The binder covers a patch on a thioredoxin family protein from Gammaproteobacteria. The patch centers on an aromatic and aliphatic stretch at the start of a helix, around the CxxC motif typical of the family, and extends over neighboring loops that carry both aromatic and charged side chains.

Target sequence: MSCALLALTLAASPAAGADDELLRALPAYATAFDTGRDPQADLVAARAGAAAAGHRVLVMVGGDWCVWCFLLDRHLKMDPEAARLFYGGFEVLRVYYGDDNTNQDFLARFPEFHLFPHFFVVDSAGSVLASIDADVIIGDARYDTALIRELVHQWGPASR

The starting design is a helical minibinder of 79 residues: QKVKLSEEKKREFREFFLENFKNGPTPESLEKFYEKYSPVLSRVRSIFRKHAKFLSPKESKEERKKALEAFVKAFAKLL

Modelled complex:
Amino acid sequence: MSCALLALTLAASPAAGADDELLRALPAYATAFDTGRDPQADLVAARAGAAAAGHRVLVMVGGDWCVWCFLLDRHLKMDPEAARLFYGGFEVLRVYYGDDNTNQDFLARFPEFHLFPHFFVVDSAGSVLASIDADVIIGDARYDTALIRELVHQWGPASR
Amino acid sequence: QKVKLSEEKKREFREFFLENFKNGPTPESLEKFYEKYSPVLSRVRSIFRKHAKFLSPKESKEERKKALEAFVKAFAKLL
């Protein structure tokens, strides 16, 4: 009798199951850089999601050409705690920037940036609260889950 | 002997880059790069950041090509 319950607990590992469901539930603008999306409309949706969660929007500017965007995605894939912090602590909005589409009409409202990925923190009312280089979450040679935790702690909650 | 290994690794890197990056990085070529060179990534972080222009659409295609050549040269010296 107890063996069947044990098998169920193994199949329903909370960390793995929660991460899979979290990733599966993410809106399309959170998981991919898409040259065809409207970032202004996506920001409206992301602000609503942030308000509902009591969080802020993390705008991530980059593209599928972006090495340090790829390295972030790999880190989030390999570390479930990092993924839970990043996607569970912010409403993430990916905005493409590249030769195909610079999204300049949208990005002109934000501070100037030079390297990728770049982050902006936007509250649910639409105010830009911070402009953040990815270096703040990169340790010596790779993304660092403790630094991601610090970023989320400082900027993720909408609380004062 | 060390000299022979270093030159062989430099040739290997150039061939890898020509084969996988000549039309720019893709998710697939970045995965191959990570698998092959992740052990040395910590040593090249500053070089990679300095030369990341070759992967930056804020630069002209001509400047990106020059930066790519400079990056390949700088990275090969570490191998």

Nothing described here has been made or assayed, and all structures and binding effects are computed predictions.

In the starting model, the binder's second helix lays L30, E31 and Y34 against the target helix bearing V67, F70, L71 and R74. From the third helix, binder F48 and L55 meet target V67, with F48 also reaching W68, and binder R49 pairs with target D135. Binder P25 and P57 touch target W65, binder K58 lies among target Y97, F113, H114 and F116, and binder R64 pairs with target D99. Each variant alters the binder and is compared with the baseline, the best design up to that point.

## Variant 1: L55D

With L55D, predicted binding is stronger. Binder L55, in the third helix, makes only a nonpolar contact with target V67. The aspartate keeps that contact, adds target W65 and forms a hydrogen bond to the V67 backbone. Nearby, binder F54 now meets target V67 and binder P57 reaches target F116.

Backbone NH groups near the start of a helix often lack partners, and a short carboxylate is well suited to cap them. This probably explains why a charged residue improves on leucine in such nonpolar surroundings. L55D enters the baseline.

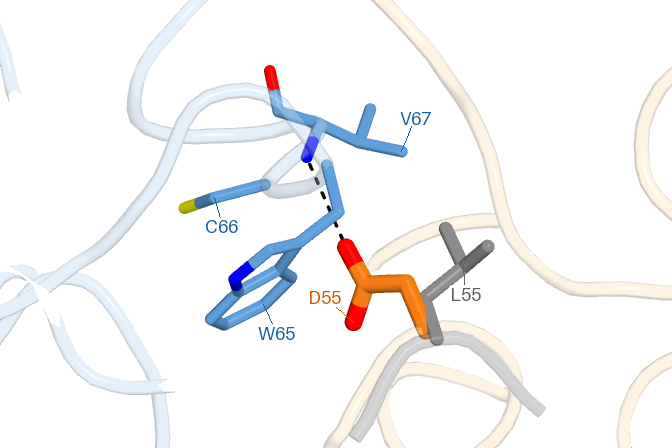
L55D beside target W65, C66 and V67, with the old side chain in gray, the new one in orange and target residues in blue. The close-ups each come from a single predicted structure, whose polar contacts are dashed; the text follows the consensus of the predictions, so the two can differ.

## Variant 2: L41D+H51Y

L41D+H51Y ranks about level with the baseline. Binder L41, in the loop before the third helix, grazes target L71, whereas the aspartate makes no lasting contact. In the third helix, H51 stays clear of the target and the tyrosine only brushes target V67.

Binder R45 gains a salt bridge and a backbone hydrogen bond with target D140, and the binder F48 backbone bonds to target W68. Contacts are lost between binder P27 and target D64, binder Y34 and target F70, and binder R45 and target W68. Gains and losses may cancel, and the effects of the two changes cannot be separated. The baseline is unchanged.

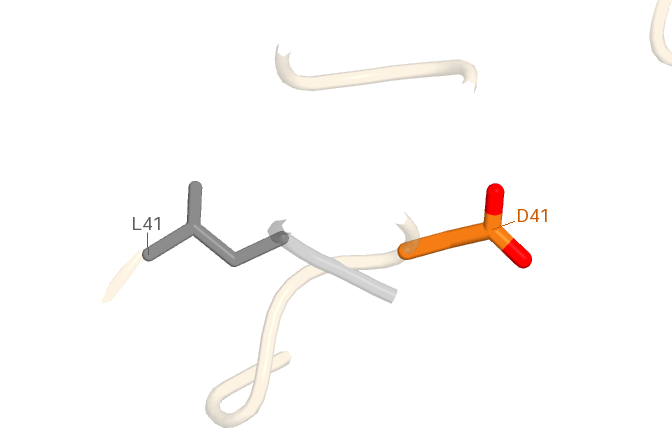
L41D, with the old binder laid onto the new pose and no target residue near enough to draw.

## Variant 3: S38L

The S38L variant is predicted to bind much more weakly. Neither serine nor leucine at this binder loop position holds a contact with the target. Binder R45 moves from target R142 toward D135 and I138, and binder P25 picks up target V67, while binder P27 loses target D64 and binder Y34 loses target F70.

The effect appears indirect. In this sequence context, the larger side chain may disturb the loop and the helix before it. The change is not kept.

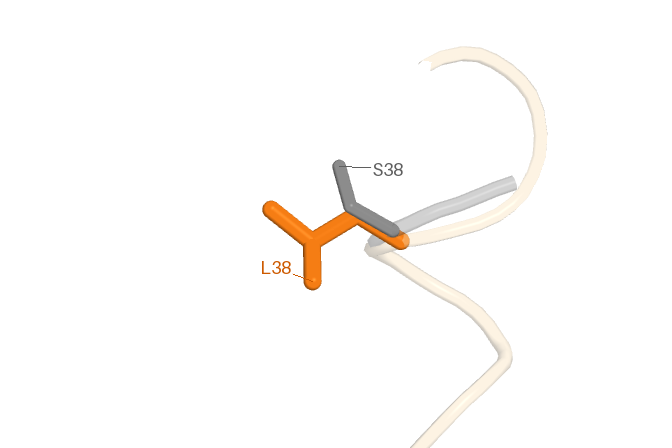
S38L, with the old binder superimposed on the new pose and no target residue in drawing range.

## Variant 4: N20M

N20M ranks far lower than the baseline. The position lies in the binder's first helix, and neither residue engages the target. Binder R45 trades target A141 and R142 for I138 and the G139 backbone, binder S42 gains target A141, and binder F54 leaves target V67. These distant rearrangements do not clearly account for so large a drop. N20 stays.

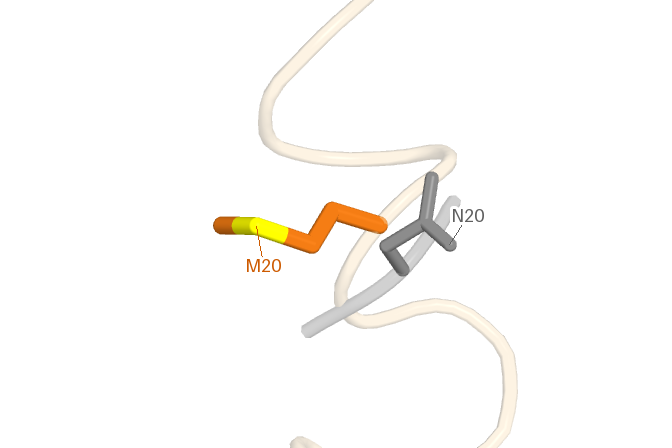
N20M, with no target residue close enough to show.

## Variant 5: P25R

Predicted binding is much weaker with P25R. Binder P25 sits in the loop before the second helix and rests against target W65. Arginine retains that contact and adds a hydrogen bond to the W65 backbone, but binder E31 loses target F70, and binder F54 and D55 both lose their packing against target V67.

Proline restricts the backbone, so replacing it with a long, flexible residue may loosen the binder's fit at a cost that the new bond does not repay. The proline is retained.

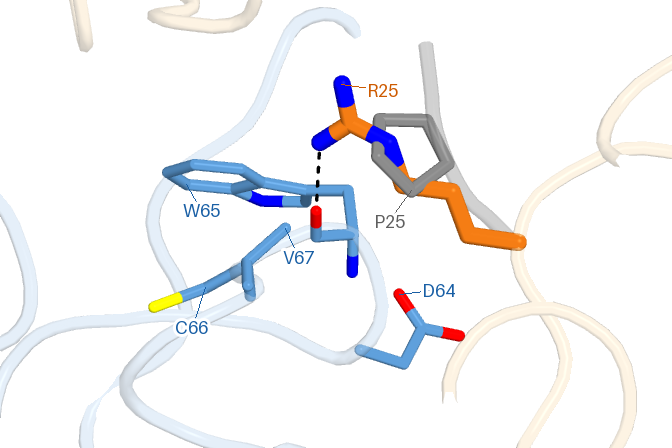
P25R next to target D64, W65, C66 and V67.

## Variant 6: F33A+L41D

The pair F33A+L41D is predicted to bind more tightly. Binder position 33, in the second helix, has no stable target contact as either phenylalanine or alanine, and L41D again removes a marginal contact with target L71. The only gain is a hydrogen bond from binder R45 to the backbone of target A141.

Both changes remove nonpolar bulk, which might let the helices and their connecting loop settle differently, but the contacts explain little. L41D gave no net gain alongside H51Y, and neither F33A nor L41D has been tried alone, so the credit belongs to the pair. Both join L55D in the baseline.

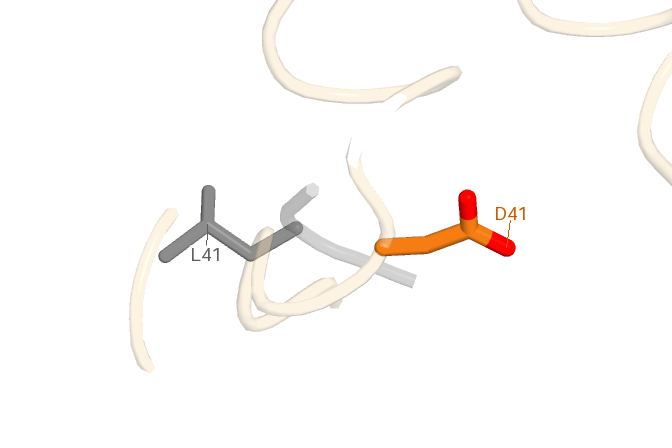
L41D, with the old binder overlaid on the new pose and no target residue near enough to appear.

## Variant 7: N20M

On the updated baseline, N20M ranks far lower. Binder N20 makes no sustained contact with the target, and the methionine variant cannot be placed reliably, so there are no new contacts to compare. Asparagine may support the binder's own structure near the end of the first helix, although this is only an inference. The change is discarded.

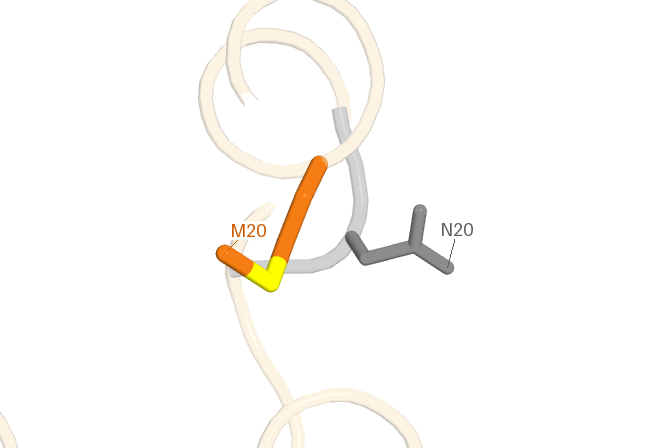
N20M, with the variant laid onto the earlier design's pose and no target residue within drawing distance.

## Variant 8: Y34F

Y34F makes predicted binding weaker. In the binder's second helix, both rings lie against target F70, L71 and R74. The variant even adds contacts from binder S42 to target D140 and from binder F48 to target W68.

The contacts therefore do not explain the decline. The missing hydroxyl may suit the partly polar edge near target R74, but no hydrogen bond is identified to support this. Y34 remains.

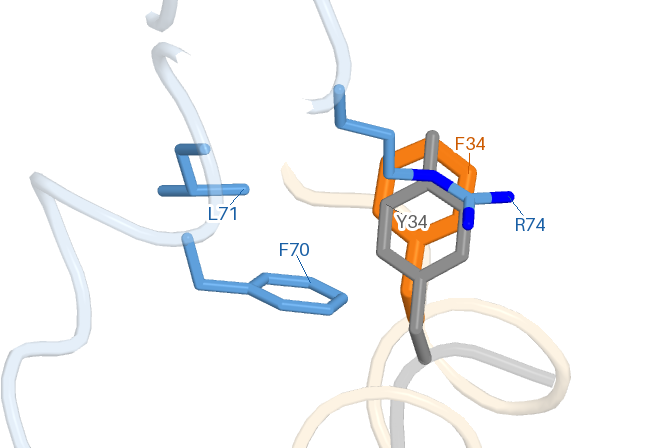
Y34F against target F70, L71 and R74.

## Variant 9: P27F

The P27F variant is predicted to bind far more weakly. Binder P27, at the start of the second helix, touches target D64. Phenylalanine keeps that contact, adds a hydrogen bond between the two backbones and extends to target C69 and F70.

A wider contact area thus accompanies a poorer result. Proline is often favorable in the first turn of a helix, and its rigidity and small size may matter more here than the added packing. The baseline keeps P27.

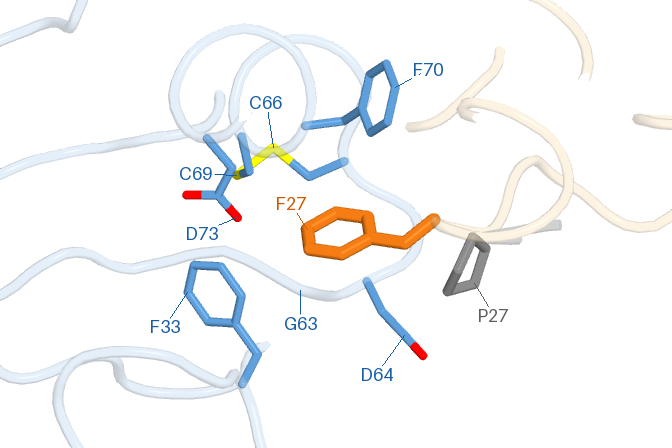
P27F among target F33, G63, D64, C66, C69, F70 and D73.

## Variant 10: P27W

P27W also ranks far lower. In place of the compact contact between binder P27 and target D64, the tryptophan variant gives no dependable binding arrangement. Together with P27F, this suggests that the position needs proline, has little room for an aromatic ring, or both. The change is not adopted.

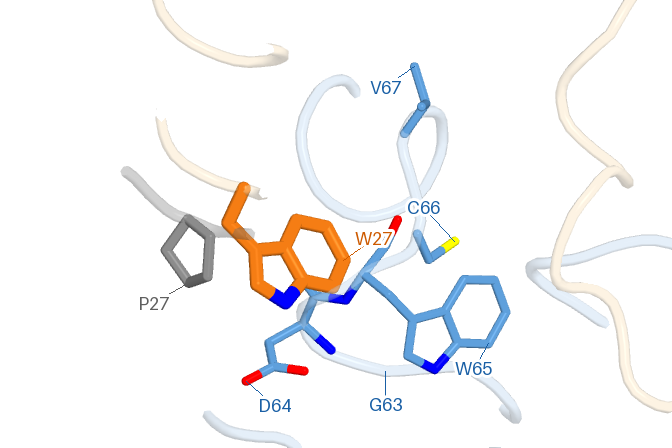
P27W near target G63, D64, W65, C66 and V67, with the variant placed on the earlier design's pose.

## Variant 11: S38L

On the baseline that now includes F33A+L41D, S38L gives stronger predicted binding. Binder S38 is out of contact, while the leucine lightly touches target L71. The backbone of binder V40 gains a hydrogen bond to target R142. Binder R45 gives up its bond to the target A141 backbone and leaves the like-charged target R142, forming a salt bridge with target D135 and lying against I138.

The same change ranked far lower in variant 3, where R45 shifted similarly, so that shift cannot be the whole explanation. Removing F33 and L41 may have made room for a leucine, which could take over the light contact that L41 once made with target L71. S38L is carried forward.

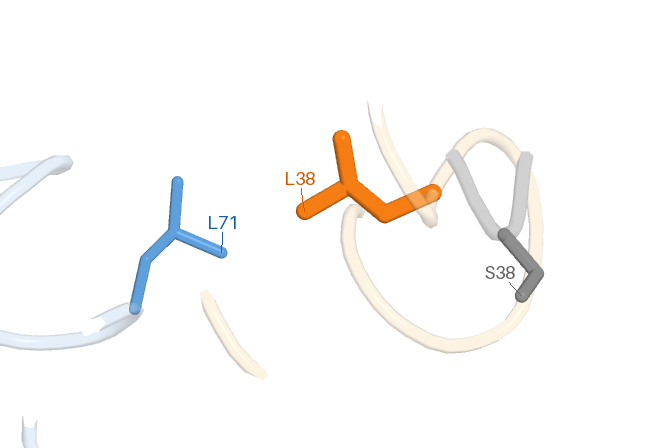
S38L beside target L71.

## Variant 12: Y34A

With Y34A, predicted binding is much weaker. Alanine in the binder's second helix still meets target F70 and R74 but no longer reaches L71, and the salt bridge between binder E31 and target R74 disappears.

The ring probably covers this part of the target helix and helps position R74. Phenylalanine costs less than alanine against their respective baselines, consistent with a major role for the ring and a smaller one for the hydroxyl. Tyrosine stays.

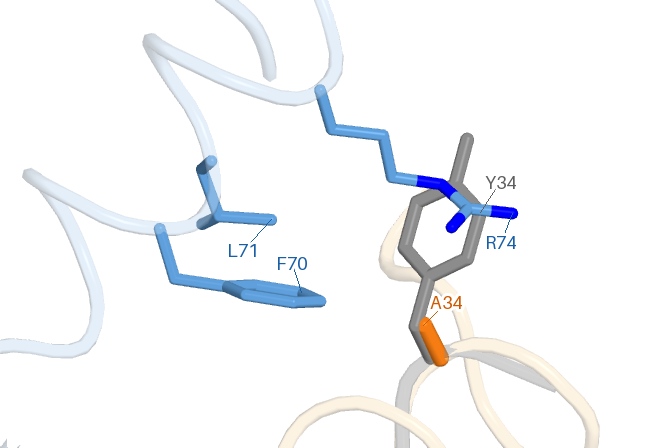
Y34A facing target F70, L71 and R74.

## Variant 13: L38E+R64Q

L38E+R64Q ranks far below the baseline. Before the changes, binder L38 brushes target L71 from its loop, and binder R64 in the fourth helix forms a salt bridge with target D99. The variant has no reliable placement on the target.

Glutamate puts a charge where leucine met a nonpolar side chain, and glutamine removes the charge that complements D99. Either or both could be responsible, and neither is kept.

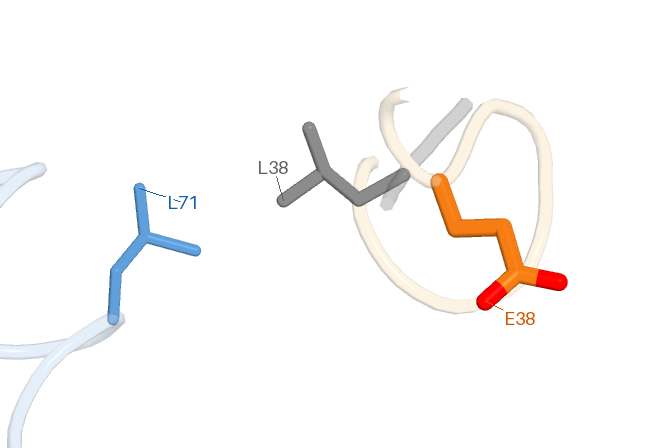
L38E next to target L71.

## Variant 14: F48H

The F48H variant is predicted to bind much more weakly. Binder F48, in the third helix, lies against target V67 and W68. Histidine preserves both contacts and adds a hydrogen bond to W68, while the backbone of binder V40 loses its bond to target R142.

Burying a smaller, polar ring against these nonpolar side chains probably costs more in lost solvation and packing than the new bond returns. F48 is retained.

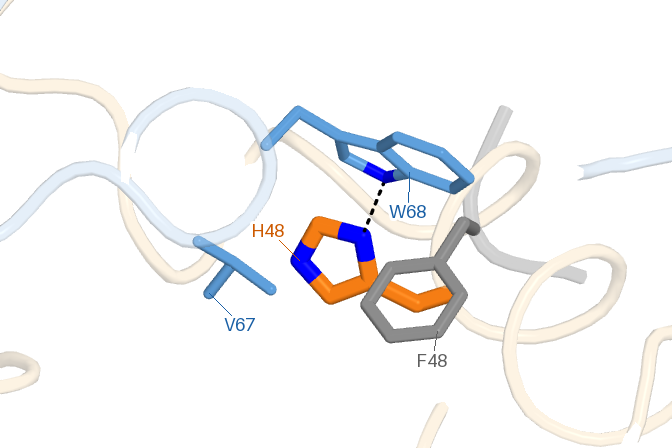
F48H against target V67 and W68.

## Variant 15: N20M

Applied to the current baseline, N20M once more ranks far lower. Binder position 20 remains away from the target with either residue. Binder R45 gains target D140 and binder R49 gains target W68 and L115, but the binder V40 bond to target R142 and the packing of binder D55 against target V67 are lost.

The penalty recurs on every baseline tried, with differing structural consequences. This points to a role within the binder, which the interface contacts do not reveal. The asparagine is kept.

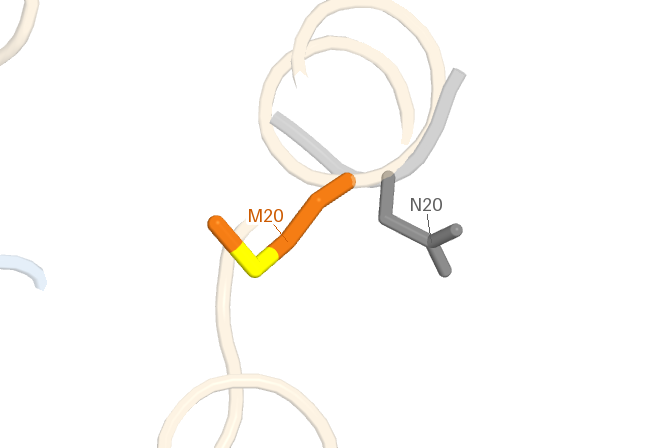
N20M, with no target residue lying close enough to be drawn.

## Variant 16: R43K

Predicted binding is weaker for R43K. The charge is conserved, and neither side chain at this position in the binder's third helix holds a target contact. Even so, binder R45 leaves target D135 and I138 for R142, and binder V40 loses its backbone bond to target R142, although binder R49 gains target W68.

The variant undoes several interactions that arrived with S38L, suggesting that R43 helps set the local geometry. The baseline stands.

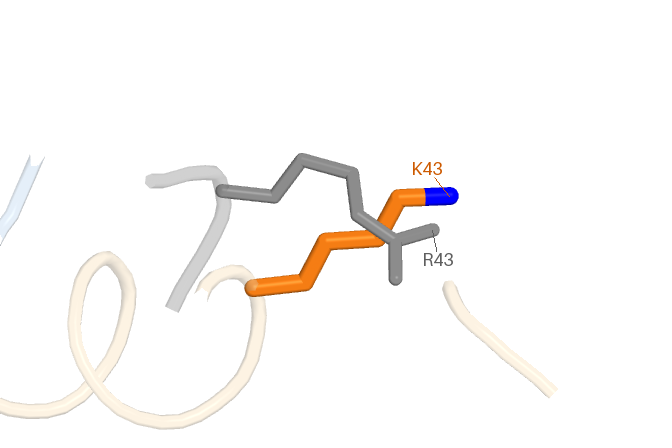
R43K, with the old binder laid onto the new pose and no target residue near enough to show.

## Variant 17: E31V

E31V is predicted to bind far more weakly. Binder E31, in the second helix, forms a salt bridge with target R74. Valine instead meets target F70 and L71, and the binder moves on the surface. Binder P27 slides from target D64 to W65, binder Y34 gains target W68 and a hydrogen bond to the A141 backbone, binder P25 loses target W65, and binder L30 loses target F70.

The salt bridge likely holds this helix in register, a role that added nonpolar contact does not replace. E31V is not kept.

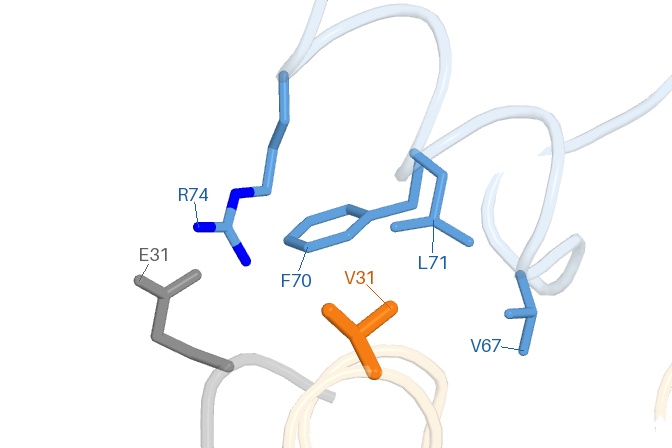
E31V with target V67, F70, L71 and R74, the old binder being overlaid on the new pose.

## Final design and target preferences

The best design is variant 11, which carries F33A+S38L+L41D+L55D. It ranks far higher than the starting design, and its interface is predicted with confidence.

Final sequence: QKVKLSEEKKREFREFFLENFKNGPTPESLEKAYEKYLPVDSRVRSIFRKHAKFDSPKESKEERKKALEAFVKAFAKLL

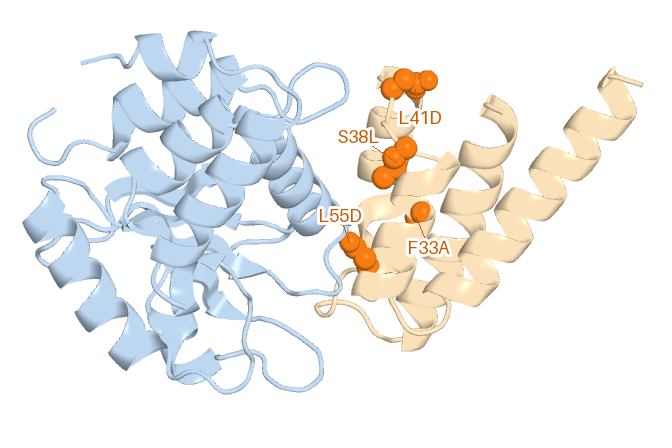
The whole final complex, with the target in pale blue, the binder in pale orange and side chains that differ from the start as orange spheres.

The predictions favor nonpolar cover over target V67, W68, F70 and L71, supplied by binder L30, Y34, F48 and F54. Position 48 prefers phenylalanine to histidine, and position 34 prefers tyrosine to phenylalanine or alanine. Within this region, aspartate at binder position 55 is favored, probably because it bonds to the target V67 backbone. Near target D64 and W65, the compact prolines at binder positions 25 and 27 outperform the larger residues tried.

Around this core, the models favor complementary charges. Binder E31 pairs with target R74, binder R45 and R49 with target D135, and binder R64 with target D99, though only E31 is changed in isolation. Binder P57 and K58 cover the aromatic loops around target Y97 and F116 and are not varied.

The predictions argue against exchanging a proline, a nonpolar ring or the E31 salt bridge merely to add contacts, and against treating binder N20 and R43 as free positions because they miss the target. They favor leucine at binder position 38 only in the presence of F33A+L41D, so these changes are best carried together.